# Mutating a nanobody against a bacterial heme-degrading domain-containing protein

The target was a bacterial heme-degrading domain-containing protein.

Target sequence: MTGIDHAARTAELEAEEARLAFDRFDFAEAWAIGRRLVEAAPAPVAIRIQVADRVLFASALDGTSADNQVWLDLKSAAVRQFGHSTLWLHHRLRARGRTLAESPSIRTPMIDHGGGFPIRIGAQVVGIIGVSGLPHEDDHRLITSAIGAYRAERAG

Starting nanobody, numbered sequentially: EVQLVESGGGVVQPGGSLRLSCAASGFTSDDDFSYWYRQAAGIERELIAAILDENRTYYVDSVKGRFTISRDNSENTMYLQMNSLRAEDTGLYYCARSPEPDLGDELREYYRSWGQGTLVTVSS

Predicted structure:
């Protein structure tokens, strides 16, 4: 993958997380965003939105399987461990020339590929939006696009 | 193009062991994800084990502690060591490789390389 500035991408993704933070997040937000994810998905995805351990929205579109639930678990574990999106983690590790295998505190299986996204209220991570089913950068973009559209709708 | 060939299946008694091999030929990448799936009769293929990177692995609960996935990049071969086998482990075992970890069914067939499967039968 020539030409990728992983450090710059990491900084962009960190800024993206801050811009997409919420004032509040409970069932109404999860429903609005979850429905947008279902409607916007260009191919079948599995979706899970949770605050702490409480699942607020879950769907598995036709054309997904139990595999996609495994990947949602792995993405959730990474967001919980690192407090950032799984795409941020992907680029962060590569910017430092490291892998998850070299991270000293990994006790739970997890993945450093896009599709796990932190729900932030201010600076605090309170939950996770997960998508599985697309190439990993597209999983990430599906989430951030849905949040962006939701936020634009509320601002207008 | 990548071709995957599984071997090592057979008939074994409960509590026994088998080691499955999956040889790859053609172009491969050390960064690919490596998987073992199994398919019991009348059931969809299920992921049972994966290599997530260099030394990190994932197992579903039903095989954790009994099965070990590994890969030898110099031999372009992945393995599944199966110990303490049970009747419910009976099925067709497939290996797979993919540059993308988490695809839906349609994209999975497009992006992944699959073997043809090797049969494991656990019976007394």
């Amino acid at each position: 993958m020539t030409g990728i500035d992983h450090a710059a991408r990491t900084a962009e993704l960190e800024a993206e997380e801050a811009r997409l933070a919420f004032d509040r997040f409970d069932f109404a937000e999860a429903w609005a965003i979850g429905r947008r994810l279902v409607e916007a998905a260009p191919a079948p995805v599995a979706i899970r939105i949770q605050v702490a351990d409480r699942v607020l929205f879950a769907s598995a579109l036709d054309g997904t399987s139990a595999d996609n639930q495994v990947w949602l678990d792995l993405k959730s574990a990474a967001v919980r461990q690192f407090g950032h999106s799984t795409l941020w983690l992907h680029h962060r590790l590569r910017a430092r020339g490291r892998t998850l295998a070299e991270s000293p505190s990994i006790r739970t299986p997890m993945i450093d590929h896009g599709g796990g996204f932190p729900i932030r209220i201010g600076a605090q991570v309170v939950g996770i939006i997960g998508v599985s089913g697309l190439p990993h950068e597209d999983d990430h973009r599906l989430i951030t696009s849905a949040i962006g559209a939701y936020r634009a709708e509320r601002a207008g | 193009e990548v071709q995957l060939v599984e071997s090592g299946g057979g008939v074994v008694q409960p509590g026994g062991s088998l080691r499955l091999s999956c040889a790859a030929s053609g172009f491969t990448s050390d960064d690919d994800f490596s998987y073992w799936y199994r398919q019991a009769a009348g059931i969809e293929r299920e992921l049972i084990a994966a290599i997530l990177d260099e030394n990190r692995t994932y197992y579903v609960d039903s095989v954790k502690g009994r099965f070990t996935i590994s890969r030898d990049n110099s031999e372009n071969t992945m393995y599944l060591q199966m110990n303490s086998l049970r009747a419910e482990d009976t099925g067709l075992y497939y290996c797979a490789r993919s540059p993308e970890p988490d695809l839906g069914d349609e994209l999975r067939e497009y992006y992944r390389s699959w073997g043809q499967g090797t049969l494991v039968t656990v019976s007394s």

All structures and binding effects described here came from computational prediction, not from laboratory measurement.

## P101->E

The first variant, P101->E in the nanobody's CDR3 loop, was predicted to bind worse than the starting design. Glutamate kept proline's contacts with target W71 and H113 and added a hydrogen bond to H113, but neighboring binder D102 lost its hydrogen bond to target S132. Proline's rigid ring may have helped hold the loop in shape. The starting design remained the baseline.

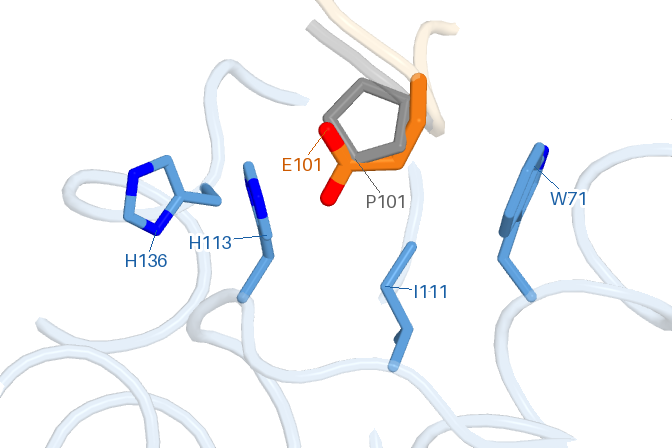
P101->E near target W71, I111, H113 and H136, with the old side chain in gray, the new one in orange and target residues in blue. Dashes in these pictures mark polar contacts in a single prediction; a bond that most other predictions lack is treated as absent in the text.

## D53->E

With D53->E in CDR2, predicted binding was essentially unchanged. Aspartate had only grazed target L100 and A101. The longer glutamate reached target H113 and hydrogen-bonded to it, but also brought its negative charge near target D112. Gain and repulsion may have canceled, and the mutation was not kept.

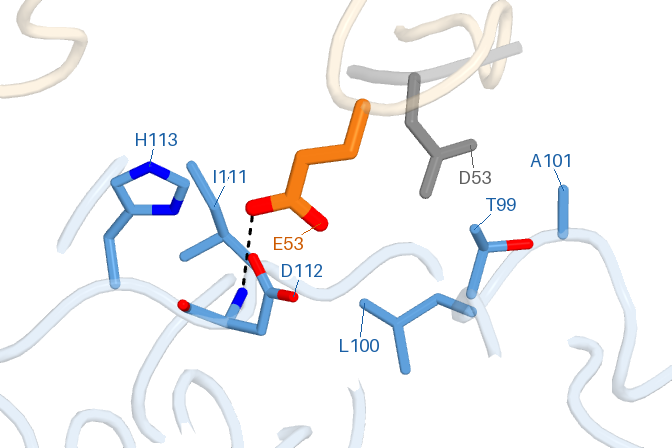
D53->E with target T99, L100, A101, D112 and H113.

## L103->Y

The CDR3 mutation L103->Y was predicted to bind better and became the new baseline. Leucine had rested against target L134 and P135, with a backbone hydrogen bond to N68, whereas tyrosine only brushed N68 and G133. Binder D102 switched from its backbone to its side chain in bonding to target G133, and binder F33 lost contact with target I111. These contacts did not explain the gain.

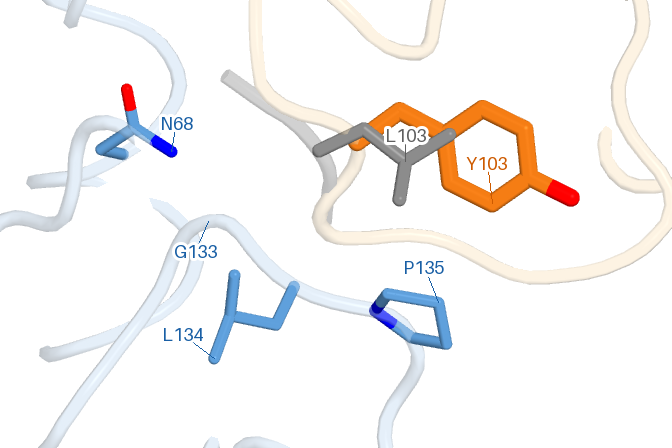
L103->Y beside target N68, G133, L134 and P135.

## L52->F

In CDR2, L52->F was predicted to destabilize the complex severely. Phenylalanine met the same hydrophobic target residues as leucine: W71, L74 and I111. The larger, flatter ring may have fitted that patch less well, although the contacts showed no clear cause. Leucine stayed.

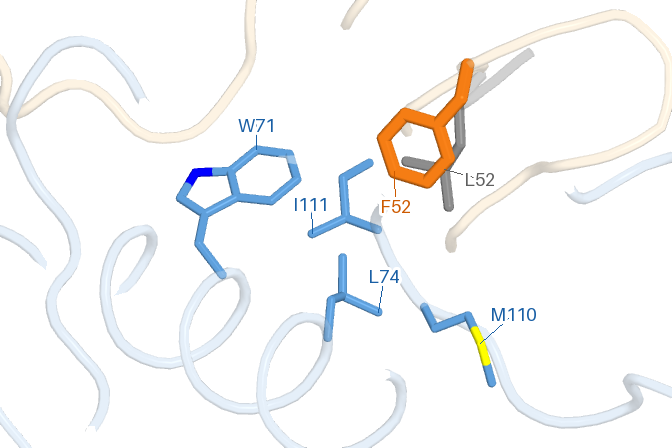
L52->F against target W71, L74, M110 and I111.

## P101->L

Predicted binding was sharply reduced by P101->L in CDR3, and the variant was dropped. Leucine still touched target W71 but exchanged H113 for I111. Elsewhere, binder L47 and E100 lost their hydrogen bonds to target D67 and H136, respectively, and binder L52 came away from W71. Such scattered losses suggested that replacing proline altered how the nanobody sat on the target.

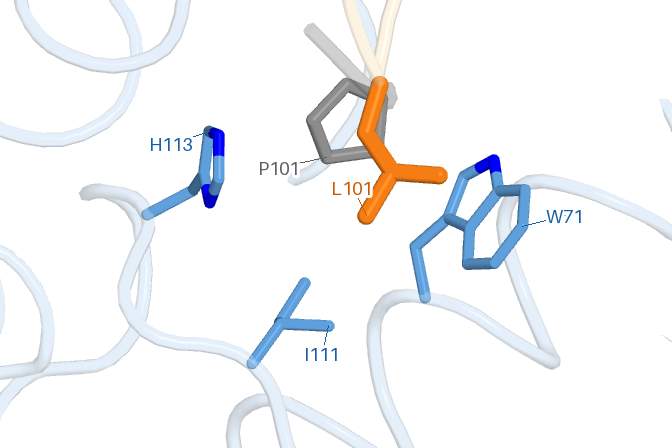
P101->L with target W71, I111 and H113.

## E100->L and R112->S

Combining E100->L and R112->S in CDR3 had a strongly negative predicted effect, so neither was kept. Binder E100 had lain against target H136 and hydrogen-bonded to its backbone. Leucine's side chain cannot form that bond, and it only skimmed H113 and H136. Binder R112 had made marginal contact with target D67, and serine made no lasting contact. Losing glutamate seemed the likelier cause, but it was not tested alone.

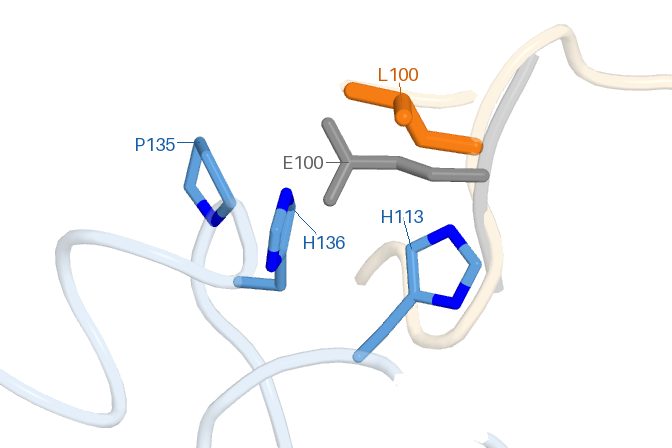
E100->L near target H113, P135 and H136.

## L52->F and T57->D

The CDR2 pair L52->F and T57->D was inferior to the baseline by the score and was discarded. Phenylalanine again sat against target W71, L74 and I111. Binder T57 had lightly touched target P109, while aspartate found no steady partner. The drop was smaller than with L52->F alone, for no reason evident in the contacts.

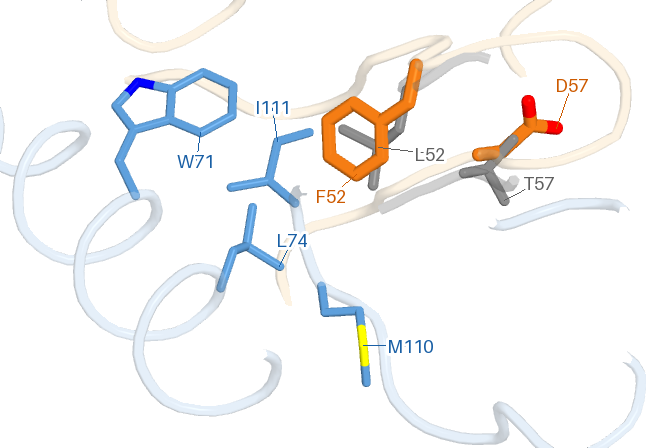
L52->F and T57->D with target W71, L74, M110 and I111.

## G104->D and R112->M

Together, G104->D and R112->M in CDR3 had a roughly neutral predicted effect. Aspartate preserved glycine's backbone hydrogen bond to target G133 and added contact with target P44. Methionine gave up arginine's faint contact with target D67. The loop appeared to have room for a side chain at 104, but the pair offered no clear advantage and the baseline stood.

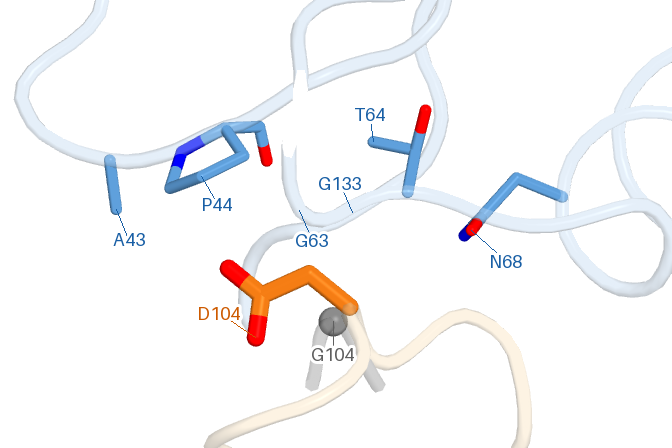
G104->D among target P44, G63, T64, N68 and G133.

## D102->I and E106->V

The variant with D102->I and E106->V in CDR3 was predicted to bind far worse and was set aside. Binder D102 had formed a salt bridge with target K75 and hydrogen bonds to S132 and the G133 backbone. Isoleucine made no stable contact at all. At 106, glutamate's contact with target P44 gave way to glancing contacts with G133, L134 and P135. Stripping the polar group from 102 probably hurt, though valine may have contributed.

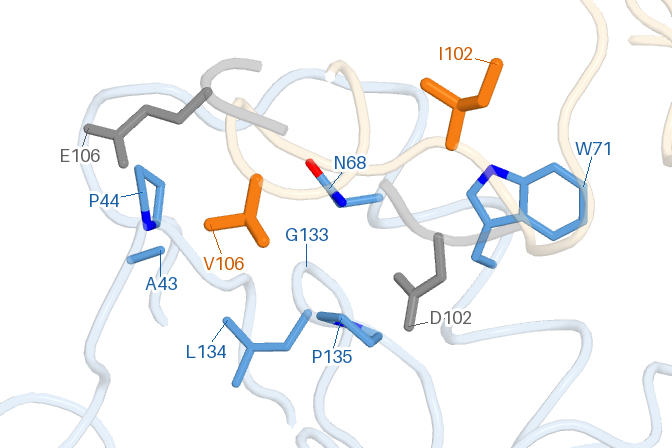
D102->I and E106->V with target P44, W71, G133, L134 and P135.

## R108->V

On its own, R108->V in CDR3 reduced predicted binding. Arginine had made a salt bridge with target D67 and a hydrogen bond to target S65, and the short, uncharged valine engaged neither. This pointed to a need for reach and positive charge at 108, and the baseline kept arginine.

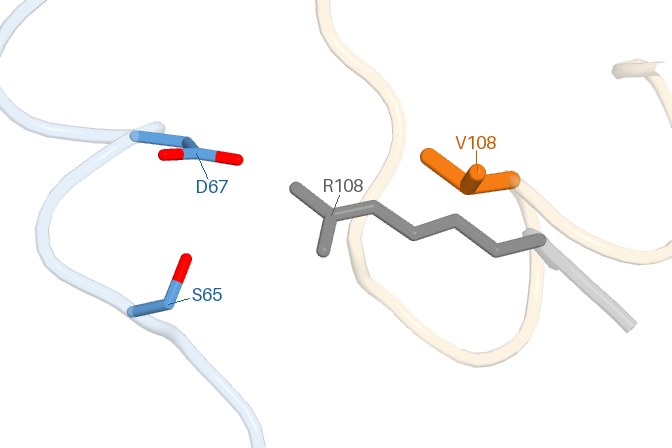
R108->V beside target S65 and D67.

## D102->S and R108->K

Predicted binding improved with D102->S and R108->K in CDR3, and both joined L103->Y in the baseline. Serine replaced the salt bridge to target K75 with a hydrogen bond and still bonded to S132 and G133. It also removed a negative charge that had sat close to target D139. Lysine preserved the salt bridge to target D67, though not the hydrogen bond to S65. Relief of repulsion at 102 was a plausible explanation, but this variant could not separate the two mutations.

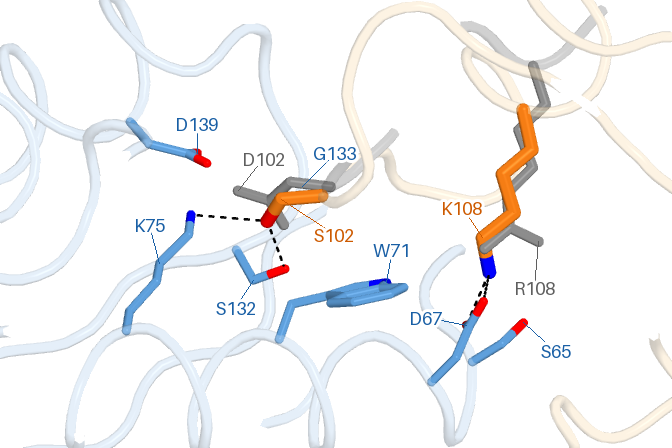
D102->S and R108->K with target S65, D67, K75, S132, G133 and D139.

## Y58->W and R112->H

Y58->W in CDR2, paired with R112->H in CDR3, was predicted to stabilize the complex, and both were carried forward. Tryptophan retained tyrosine's contacts with target V70 and P109 but not L74. Histidine lacked even arginine's slight contact with target D67. Around them, binder F33, L52 and Y103 gained contacts with target I111, P109 and L134, respectively, while binder L107 left L134 and P135. The benefit may have come from this hydrophobic rearrangement, and neither mutation could be credited alone.

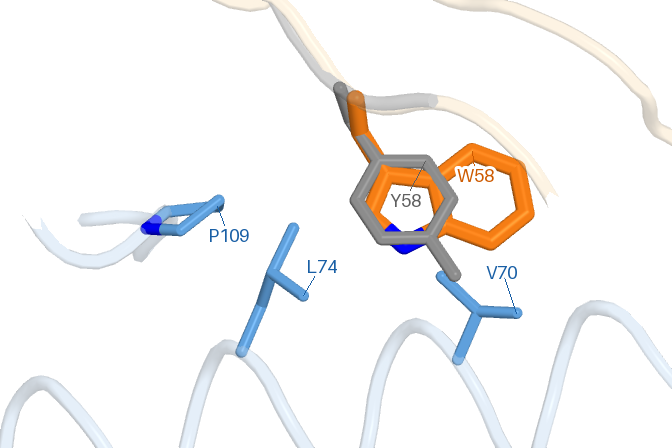
Y58->W against target V70, L74 and P109.

## F33->T and S102->V

The variant with F33->T in CDR1 and S102->V in CDR3 was far inferior by the score and was not adopted. It could not be placed reliably on the target, so its contacts were unknown. In the baseline, F33 had leaned on target I111 and H113, and the S102 hydroxyl had bonded to target K75 and S132. Losing the aromatic ring, the hydroxyl or both could have been responsible.

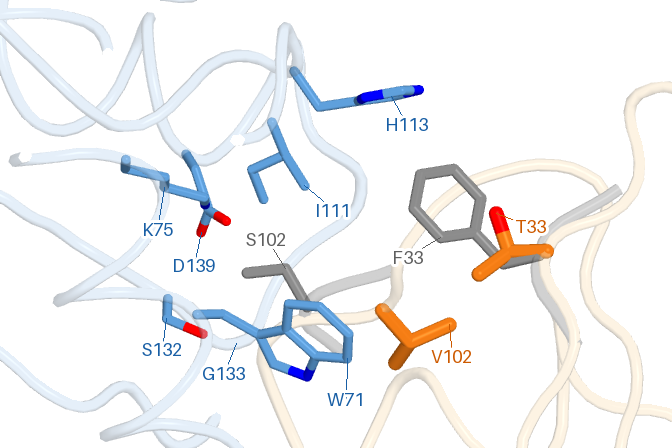
F33->T and S102->V, laid onto the baseline's pose, with target W71, K75, I111, H113 and S132.

## W58->Y and Y103->L

W58->Y in CDR2 and Y103->L in CDR3 restored two starting residues, and the predicted effect was negative. Tyrosine at 58 touched target V70 and L74 instead of V70 and P109, and binder L52 also lost P109. At 103, leucine made the same contacts that tyrosine had by then acquired, with target N68, L134 and P135. The result agreed with the earlier gains without showing which reversal mattered more. The baseline was retained.

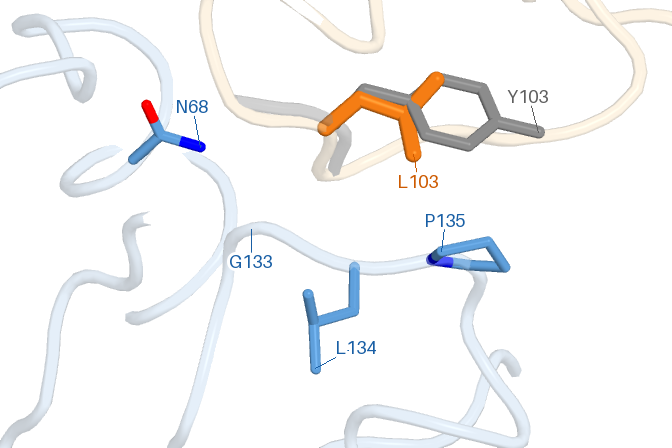
Y103->L near target N68, G133, L134 and P135.

## P101->A

With P101->A in CDR3, the nanobody was predicted to bind much worse. Alanine stayed against target W71 and formed a backbone hydrogen bond to it, but lost H113. Binder L47, L52 and E100 also shed contacts. Charged, bulky and small replacements had all fallen short, suggesting that proline's ring and constrained backbone were what suited this spot. Proline stayed.

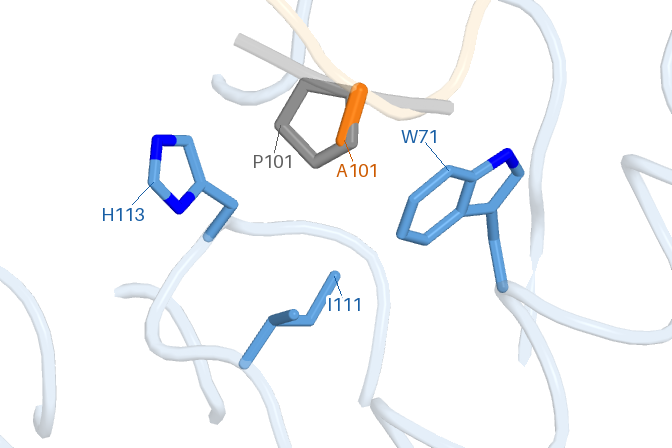
P101->A with target W71, I111 and H113.

## S102->D and Y103->L

The CDR3 reversals S102->D and Y103->L were predicted to destabilize the complex and were not kept. Aspartate regained its salt bridge with target K75 but again sat near the like charge of D139. Leucine matched tyrosine's contacts with target N68, L134 and P135. A neutral residue may suit 102 better, although leucine had already proved less favorable at 103 and could have accounted for the loss.

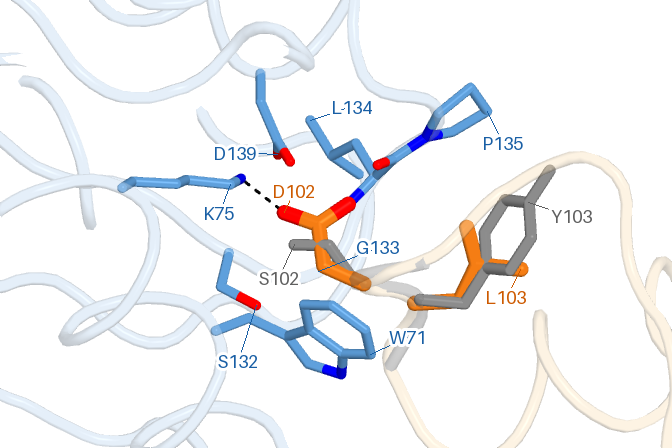
S102->D and Y103->L with target K75, S132, L134, P135 and D139.

## The final design

The best design carried Y58->W, D102->S, L103->Y, R108->K and R112->H. It was predicted to bind far better than the starting nanobody, with a confidently modelled interface.

Final sequence: EVQLVESGGGVVQPGGSLRLSCAASGFTSDDDFSYWYRQAAGIERELIAAILDENRTWYVDSVKGRFTISRDNSENTMYLQMNSLRAEDTGLYYCARSPEPSYGDELKEYYHSWGQGTLVTVSS

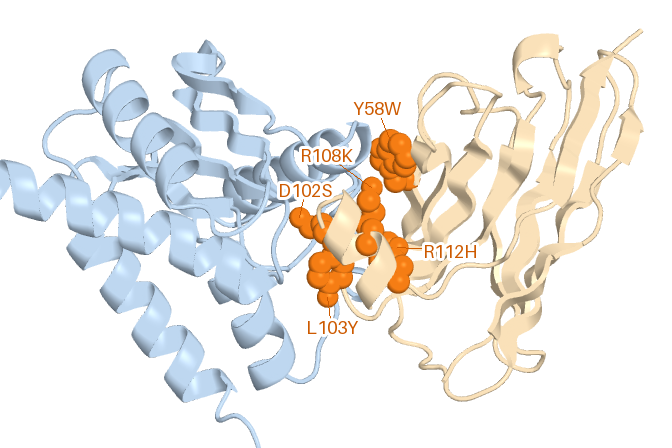
The whole final complex, with the target in pale blue, the nanobody in pale orange and side chains that differ from the start as orange spheres.

## What this target wants from a binder

The predictions favored hydrophobic cover for target V70, W71, L74, P109 and I111, supplied by binder F33, Y35, L47, L52, W58 and P101. Shape seemed to matter here. Leucine beat phenylalanine at 52, and proline beat every replacement tried at 101. Tryptophan at 58 was favored as part of a pair.

In CDR3, the predictions favored polar groups matched to their surroundings: glutamate at 100 to reach the target's H136 backbone, a small hydrogen-bonding residue at 102 facing target K75 and S132, and a long, positive side chain at 108 for target D67. The evidence at 100 and 102, including serine's edge over aspartate, came only from paired mutations. Tyrosine was preferred to leucine at 103, beside target L134 and P135. The backbone of binder residues 102 to 105 also bonded to target G133, N68 and G63, so the loop's shape appeared worth preserving.

The changes to avoid, by these predictions, were replacing P101, putting phenylalanine at 52, swapping the charge at 108 for a short nonpolar group and, probably, placing hydrophobic residues at 100 or 102. Variants with acidic replacements at 53 or 104 gained contacts but no clear improvement in predicted binding.